The target is the large ribosomal subunit protein uL30-like ferredoxin-like fold domain-containing protein from unclassified Candidatus Micrarchaeota.

Target sequence: MQMSKIIVIRVRGINGVKRDARMGMLQLGLNRKHSCAILDSKDAGMLERVKDYVTWGEADEDSMKLIKSKHMRLHPPVKGWKASIKRGGKGGALGKRADLKELLKRMTC

Starting nanobody binder, numbered sequentially along the chain: QLQLVESGGGLVQAGGSMRLSCAASRNDNFIYAGWHRQAPGKQRELVAKITFFGTEYADSVKGRFTISRDNTKNTVYLQMNSLKVEDTAVYYCAAYSLDSLEYYWGQGTQVTVSS

Folding the sequences together gives this model.
């Protein structure tokens, strides 16, 4: 079975966040907009609760070099979000993404 | 529908060895895979888990059991050595899929250790 290392980035801010999602983001260490964290296996189920507020993807070795700790706050992405921060899937910034490294580069420069 | 299929259980004498296998029917990305067991009249308990960061074992099986994986066969294994009668249980494979954001469980395989 393929095991994946996952980085989660908080996309949406603190206003209007449902209580269950707020508690989930606190547990993941995602305290503010643009915070990121390496997802611990103990918190795997929490991803479902926060999915409407975050984006995440598979981290490679280069992605891991761009983050300095298990939890940190990133810069807003250079040239902004490329899609709606209120949606997942096609046309949205939320949810699982294949381009995590490219996003991290825009958020760490 | 993702299915986890356990195999390799059965009857073994105390002190013996056995290897359990758990094959996934889809090539999903997993955050977690592991083995749980439930003895008659007891609660289901974690035996071993594997993630990207490594492995973790219940204290009762440390040094005797080894979890491993084969990505080409989409399978996770539990090698059980120095088996004891108290290891007698139904063993369940579990995994968490990143693709569906759900836990999955196998149907279980019986392991019986006789003295």
């Amino acid at each position: 079975m393929q095991m994946s290392k996952i980085i989660v980035i908080r996309v949406r801010g603190i206003n209007g966040v449902k209580r269950d999602a707020r508690m989930g983001m606190l547990q993941l260490g995602l305290n503010r907009k643009h915070s990121c964290a390496i997802l611990d296996s103990k918190d795997a189920g929490m991803l479902e609760r926060v999915k409407d507020y975050v984006t995440w993807g598979e981290a490679d070795e280069d992605s891991m070099k761009l983050i300095k700790s298990k939890h940190m706050r990133l810069h807003p992405p250079v040239k902004g979000w490329k899609a709606s921060i209120k949606r997942g899937g096609k046309g949205g910034a939320l949810g699982k993404r294949a381009d995590l490294k490219e996003l991290l580069k825009r958020m760490t420069c | 529908q993702l299915q986890l299929v356990e195999s390799g259980g059965g009857l073994v004498q105390a002190g013996g060895s056995m290897r359990l296998s758990c094959a996934a029917s889809r090539n999903d990305n997993f955050i977690y895979a592991g083995w749980h067991r439930q003895a008659p009249g007891k609660q289901r308990e974690l035996v071993a888990k594997i993630t990207f960061f490594g492995t973790e074992y219940a204290d009762s099986v440390k040094g005797r059991f080894t979890i491993s994986r084969d990505n080409t066969k989409n399978t996770v294994y539990l090698q059980m050595n120095s088996l004891k009668v108290e290891d007698t249980a139904v063993y369940y494979c579990a995994a968490y899929s990143l693709d569906s954001l759900e836990y999955y469980w196998g149907q279980g395989t019986q392991v019986t250790v006789s003295s």

Every structure and binding outcome described here is computed rather than measured.

If the binder carried F30S/F53V/L98Y, would its predicted binding get stronger? In the starting design, our first template, Phe30 lies against target Met1 and Met3, Phe53 against target Lys5 and Ile38, and Leu98 against target Ile6. No, it is predicted to weaken instead. The variant finds no reliable placement, so the contacts cannot say which edit is responsible.

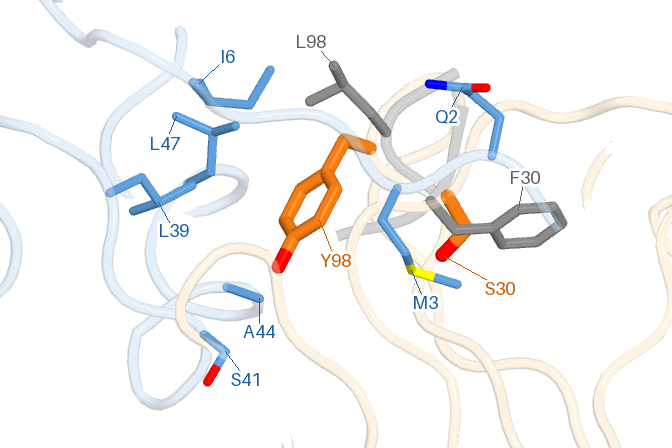
L98Y and F30S overlaid on the template's pose near target Gln2, Met3, Ile6 and Leu47, with old side chains gray, new ones orange and target residues blue. In every panel, a dashed line is a polar contact in that particular model; the text follows the consensus of the predictions, so the two can differ.

Does E102R reduce the binder's modelled affinity? Glu102, in the binder's CDR3 loop, has no lasting contact with the target. No, predicted affinity increases, and the edit enters the template. Arg102 makes no lasting contact either, while binder Ile31 eases off target Ala44 and binder Thr51 off target Ser41. The contacts do not explain the gain.

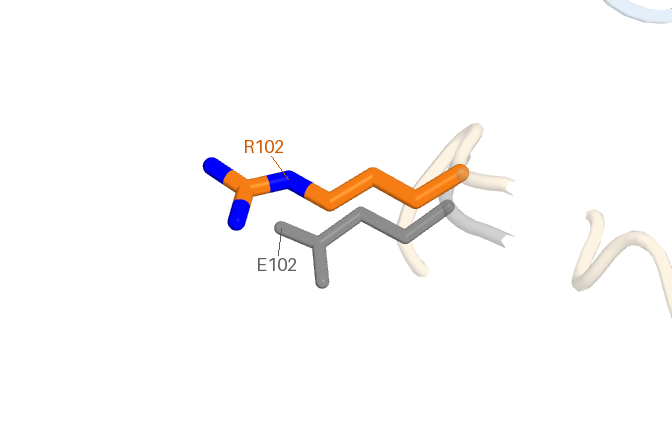
E102R, with no target residue close enough to draw.

What happens to binding with N29T/T51D/L98T? Asn29 in CDR1 grazes target Glu58 and nearby residues, Thr51 in CDR2 grazes target Met3 and Ser41, and Leu98 in CDR3 rests on target Ile6. Predicted binding increases, and all three edits are kept. Thr29 now hydrogen-bonds to target Glu58, and Asp51 to target Ser41. Thr98 stays on Ile6 and adds a hydrogen bond to target Lys96 and a backbone hydrogen bond with target Trp56. These polar links may outweigh some lost packing on target Met3, though no single edit can be credited.

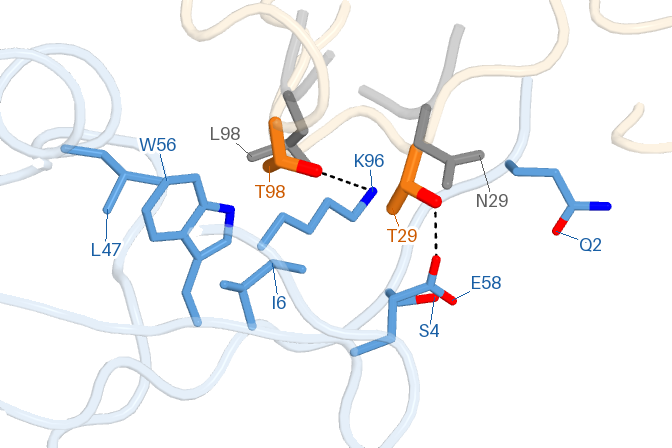
L98T and N29T near target Ile6, Trp56, Glu58 and Lys96.

Would F30S on its own be expected to strengthen binding? Phe30, in CDR1, leans on target Met1 and pairs its backbone with that of target Gln2. No, predicted binding is much weaker, with no convincing arrangement of the complex. Serine could form the same backbone bond, so the likely loss is the hydrophobic bulk that holds the start of the target chain in place.

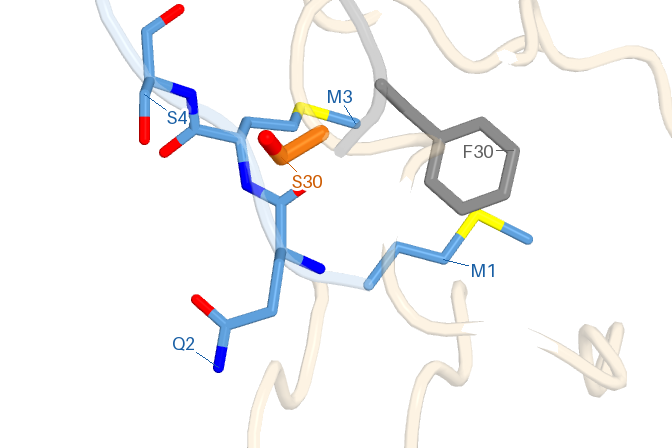
F30S overlaid on the template's pose beside target Met1, Gln2, Met3 and Ser4.

Does F30Y/I31P lower predicted affinity? Binder Phe30 touches target Met1 and Gln2, while its neighbor Ile31 nestles among target Ile6, Leu39, Ser41 and Ala44. Yes, computed affinity falls steeply, and the binder's position becomes uncertain. Proline may distort CDR1, or the tyrosine hydroxyl may fit poorly, and this step cannot separate the two.

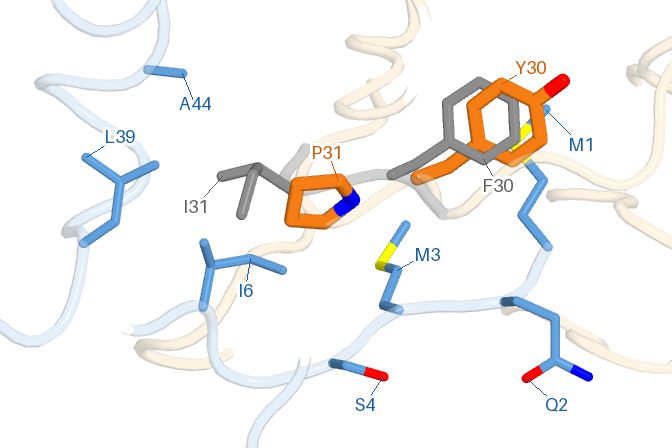
I31P and F30Y overlaid on the template's pose near target Met1, Gln2, Ile6, Leu39 and Ala44.

Suppose we introduce T29I/Y32N/L101I: what happens to binding? Binder Thr29 hydrogen-bonds to target Glu58, Tyr32 brushes target Met3 and Ser41, and Leu101 in CDR3 fits against target Leu47, Glu48, Lys51 and Trp56. Predicted binding drops sharply, and no dependable complex emerges. Isoleucine lacks threonine's hydroxyl and branches closer to the backbone than leucine, so it may suit neither site. Losing the ring at 32 could also matter.

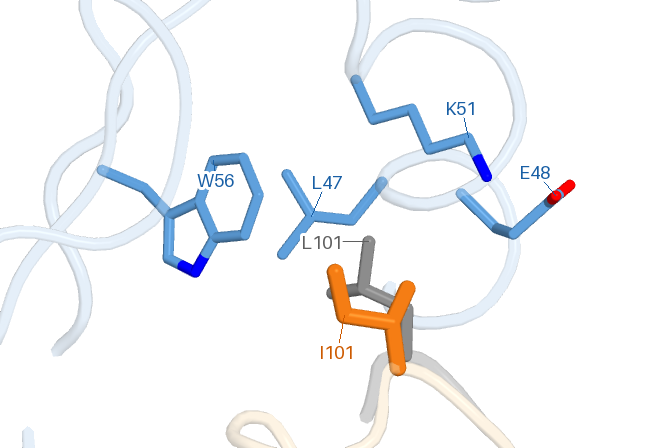
L101I overlaid on the template's pose beside target Leu47, Glu48, Lys51 and Trp56.

If the binder carried I31T/D51Y/Y96R, would it be predicted to bind more tightly? Its Ile31 occupies the patch around target Ile6 and Leu39, and Asp51 bonds to target Ser41. Tyr96, in CDR3, covers target Ala44 and Gly45 and hydrogen-bonds to the Ala44 backbone. No, it is predicted to bind far more weakly, without a settled position. Possible causes are added polarity at 31, crowding at 51, and a flexible, charged chain replacing a ring against the target helix.

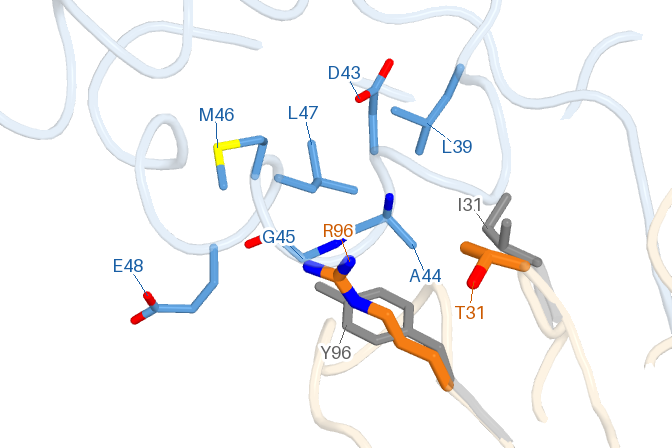
I31T and Y96R overlaid on the template's pose near target Leu39, Ala44, Gly45 and Glu48.

Does F30I/F52Y reduce computed affinity? Binder Phe30 rests on target Met1, and Phe52, in CDR2, lies along target Ser4 and Lys5. No, predicted affinity is about steady, and the template is unchanged. Ile30 keeps the old contacts and adds target Met3 and a backbone bond with target Ser4. Tyr52 touches what phenylalanine did, and other binder contacts around target Met1 rearrange. Set beside the serine result, this suggests that position 30 needs hydrophobic bulk but can do without a ring.

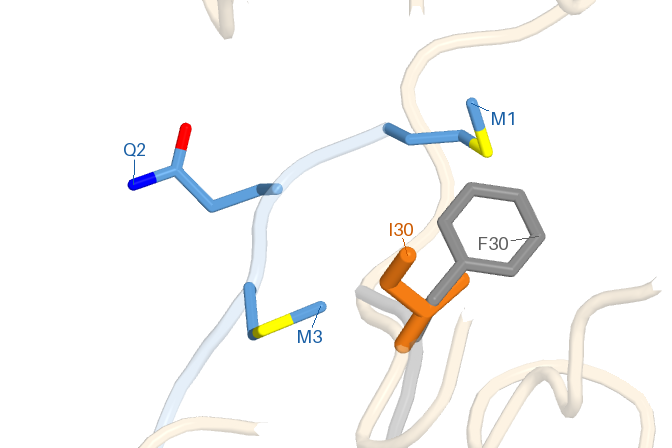
F30I beside target Met1, Gln2 and Met3.

How does binding respond to F53V/Y96A/D99N? Binder Phe53 meets target Lys5, Tyr96 covers target Ala44 and Gly45, and Asp99 in CDR3 forms a salt bridge with target Lys96. Modelled binding decreases greatly, leaving no trustworthy placement. Alanine gives up both ring and hydroxyl, asparagine gives up the charge, and valine has a shorter reach. Any of these could contribute.

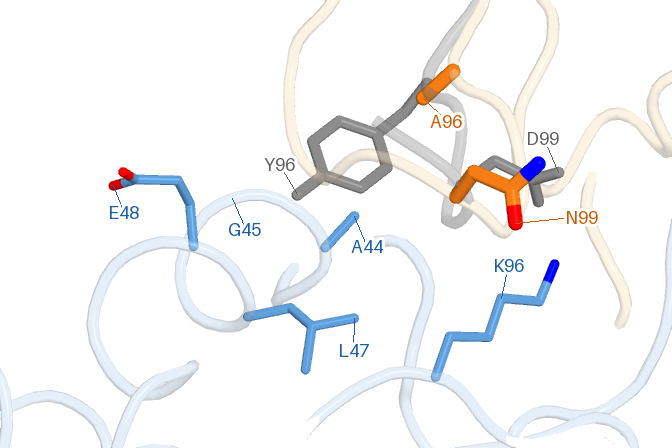
Y96A and D99N overlaid on the template's pose near target Ala44, Gly45 and Lys96.

Would predicted binding get stronger with I31S/Y32Q? Binder Ile31 contacts target Ile6, Leu39, Ser41 and Ala44, whereas Tyr32 only skims target Met3 and Ser41. No, it is expected to weaken. Gln32 settles against Ser41, but Ser31 retains only a faint touch on Ala44, and binder Thr98 loses its hydrogen bond to target Lys96. Serine is probably too small and polar to fill this largely hydrophobic patch, although it is not tested alone.

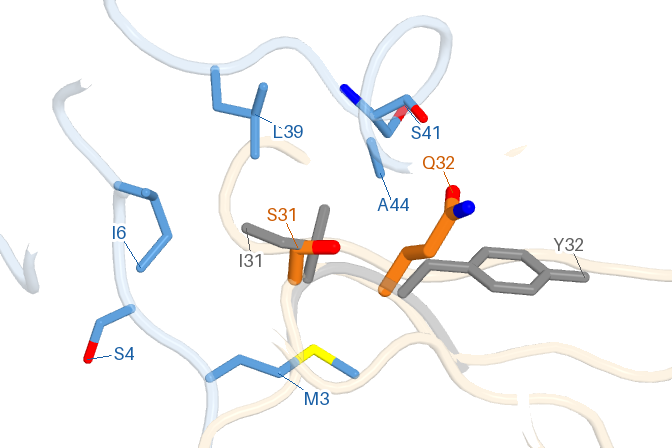
I31S and Y32Q near target Ile6, Leu39, Ser41 and Ala44.

Is Y96I/D99L expected to cost the binder affinity? Its Tyr96 bonds to the backbone of target Ala44, and Asp99 pairs with the positive charge of target Lys96. Yes, predicted affinity is far lower, and the complex is poorly defined. Neither hydrocarbon side chain can make the polar link it replaces, which suggests that hydrophobic contact is not enough at one or both sites.

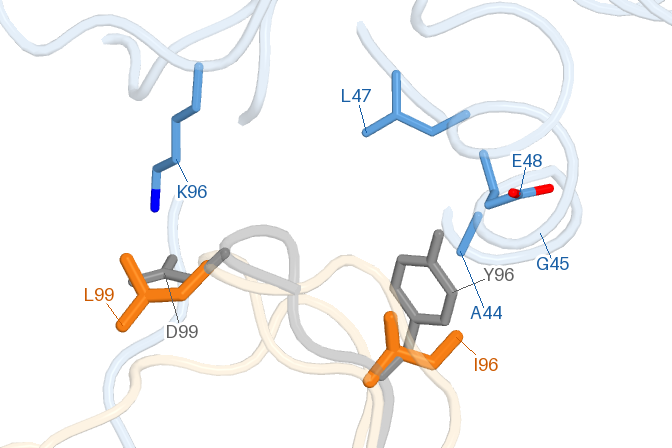
Y96I and D99L overlaid on the template's pose near target Ala44, Gly45 and Lys96.

What happens to binding if we make D51L/Y96V/L101Y? Binder Asp51 bonds to target Ser41, Tyr96 lies over target Ala44 and Gly45, and Leu101 sits by target Leu47 and Trp56. Computed binding falls heavily, with no clear docking position. Leucine and valine cannot supply the old side-chain hydrogen bonds, and tyrosine may be too large at 101, but the share of each is unknown.

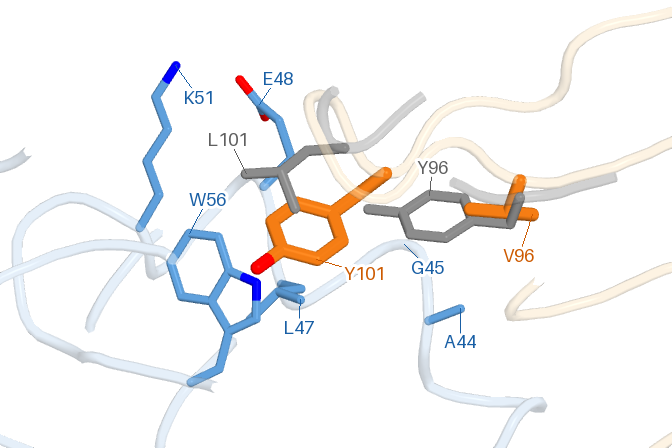
L101Y and Y96V overlaid on the template's pose near target Ala44, Leu47, Lys51 and Trp56.

If the binder carried F53D, would its modelled hold on the target strengthen? The ring of Phe53, in CDR2, rests against target Lys5. No, predicted binding stays about the same, and the template keeps phenylalanine. Asp53 forms a salt bridge with that same lysine. Lysine offers both a hydrocarbon stem and a charged tip, so one kind of contact apparently substitutes for the other.

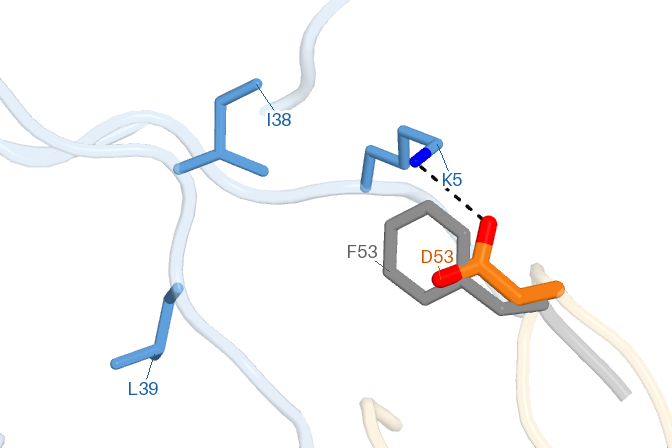
F53D near target Lys5, Ile38 and Leu39.

Does A33M/D99Q reduce predicted affinity? Ala33, in CDR1, is just within reach of target Met1 and Met3, and binder Asp99 makes the salt bridge to target Lys96. Yes, modelled affinity drops a long way, and the binder cannot be placed with confidence. Neutral glutamine cannot preserve the charge pair, while methionine may crowd the start of the target chain.

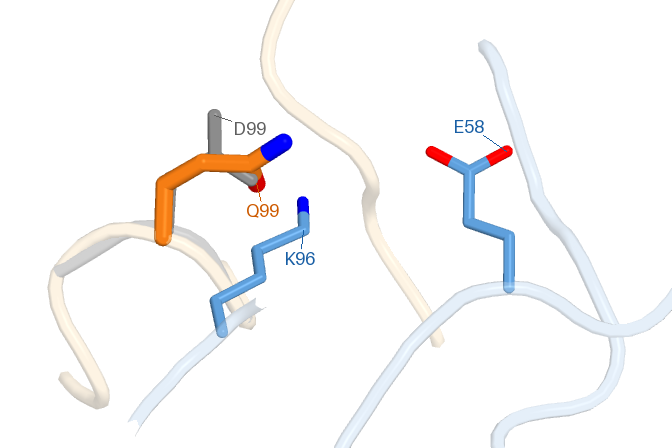
D99Q overlaid on the template's pose near target Glu58 and Lys96.

What does I31L/F53D/Y103K do to binding? Binder Ile31 fills the patch by target Ile6 and Leu39, Phe53 touches target Lys5, and Tyr103 in CDR3 lies on target Gly45. Predicted binding decreases sharply, and the binder shifts. Leu31 now meets target Lys5, Asp60, Glu61 and Met64, Lys103 has no stable partner, and Thr29 loses target Glu58. Asp53 pairs with Lys5 but sits near the like charge of Glu58. Since F53D alone changes little, the cause probably involves the other edits or the combination.

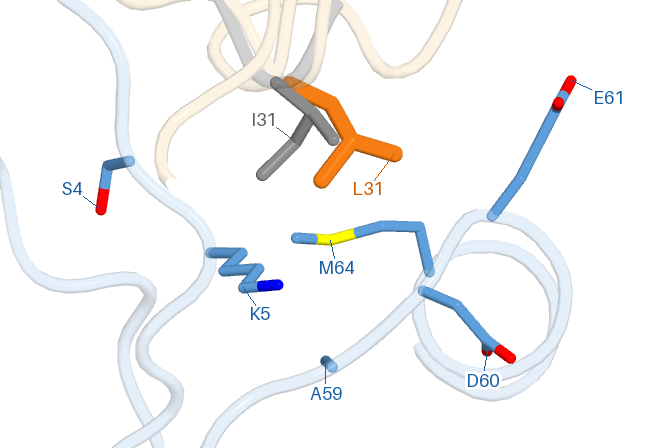
I31L, with the old binder overlaid on the new pose, near target Lys5, Asp60, Glu61 and Met64.

Would I31L/F52A make computed binding stronger? Binder Ile31 touches target Ile6, Leu39, Ser41 and Ala44, and Phe52 runs along target Ser4 and Lys5. Yes, binding is predicted to strengthen, and both edits join the template. Leu31 keeps isoleucine's partners and adds target Asp40, while Ala52 still reaches Ser4 and Lys5. Binder Lys49 takes over from Asp51 at target Ser41, and binder Phe53 also reaches Asp40. Removing the ring may let the loops settle more closely. Leu31 also appears in the previous step's much weaker prediction, so any benefit from it seems to depend on the accompanying edits.

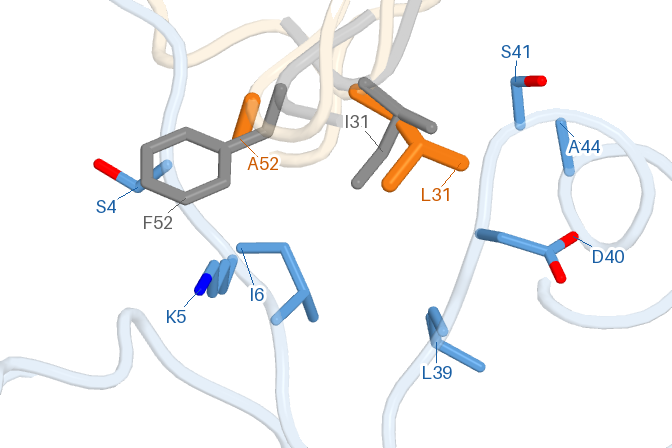
I31L and F52A near target Ser4, Lys5, Ile6, Leu39, Asp40 and Ser41.

Does T29Y/Y96E/L101V lower modelled affinity? Binder Thr29 bonds to target Glu58, Tyr96 bonds to the backbone of target Ala44, and Leu101 fits against target Leu47, Glu48, Lys51 and Trp56. Yes, predicted affinity is much reduced, and no credible arrangement appears. Tyrosine may be too bulky at 29, Glu96 may be repelled by target Glu48, and valine may be too short at 101.

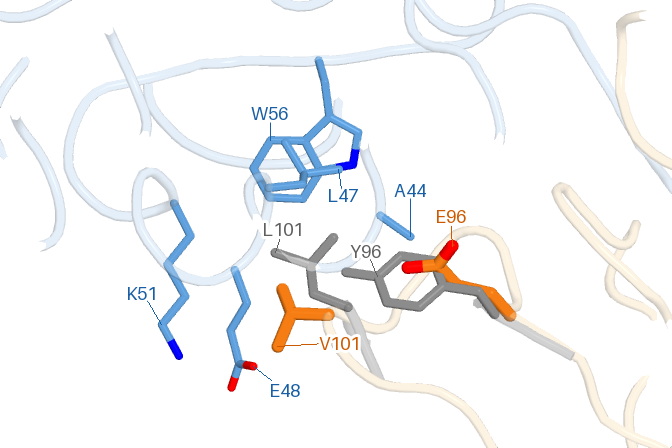
L101V and Y96E overlaid on the template's pose near target Ala44, Leu47, Glu48 and Trp56.

The best design overall carries N29T/I31L/T51D/F52A/L98T/E102R. It is predicted to bind far better than the starting design, with moderate confidence in the modelled interface.

Final sequence: QLQLVESGGGLVQAGGSMRLSCAASRNDTFLYAGWHRQAPGKQRELVAKIDAFGTEYADSVKGRFTISRDNTKNTVYLQMNSLKVEDTAVYYCAAYSTDSLRYYWGQGTQVTVSS

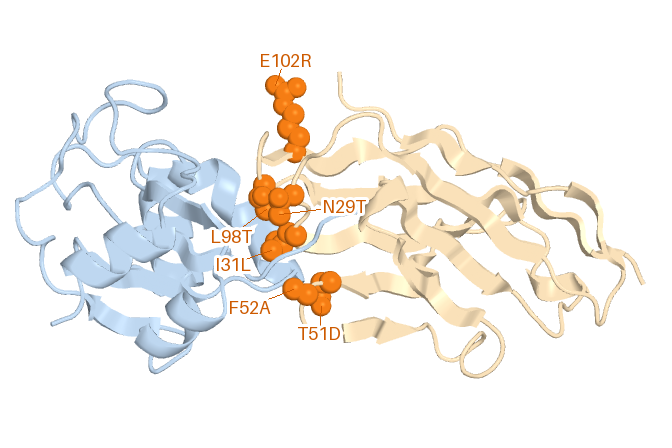
The final complex, with the target pale blue, the binder pale orange and side chains that differ from the start as orange spheres.

The predictions favor a binder that holds the start of the target chain while covering the neighboring helix and strands. In CDR1, they favor a sizeable hydrophobic residue at 30 against target Met1, leucine or isoleucine at 31 against target Ile6 and Leu39, and threonine at 29 to hydrogen-bond with target Glu58. Binder framework residues Arg69, Asp70, Asn71 and Thr75, never edited here, add hydrogen bonds to target Met1 and Gln2. CDR2 looks more tolerant: alanine serves at 52, and either a ring or a negative charge at 53 can meet target Lys5.

In CDR3, the predictions favor Tyr96 against target Ala44, a small polar Thr98 by target Ile6 and Lys96, a negative Asp99 opposite target Lys96, and a hydrophobic Leu101 by target Leu47 and Trp56. Arg102 is favored too, for no visible reason. They disfavor serine at 30 and combinations that put a small polar residue or proline at 31. Every variant that replaces Tyr96, Asp99 or Leu101 is predicted to bind far worse, so these are best left in place, though none is changed in isolation.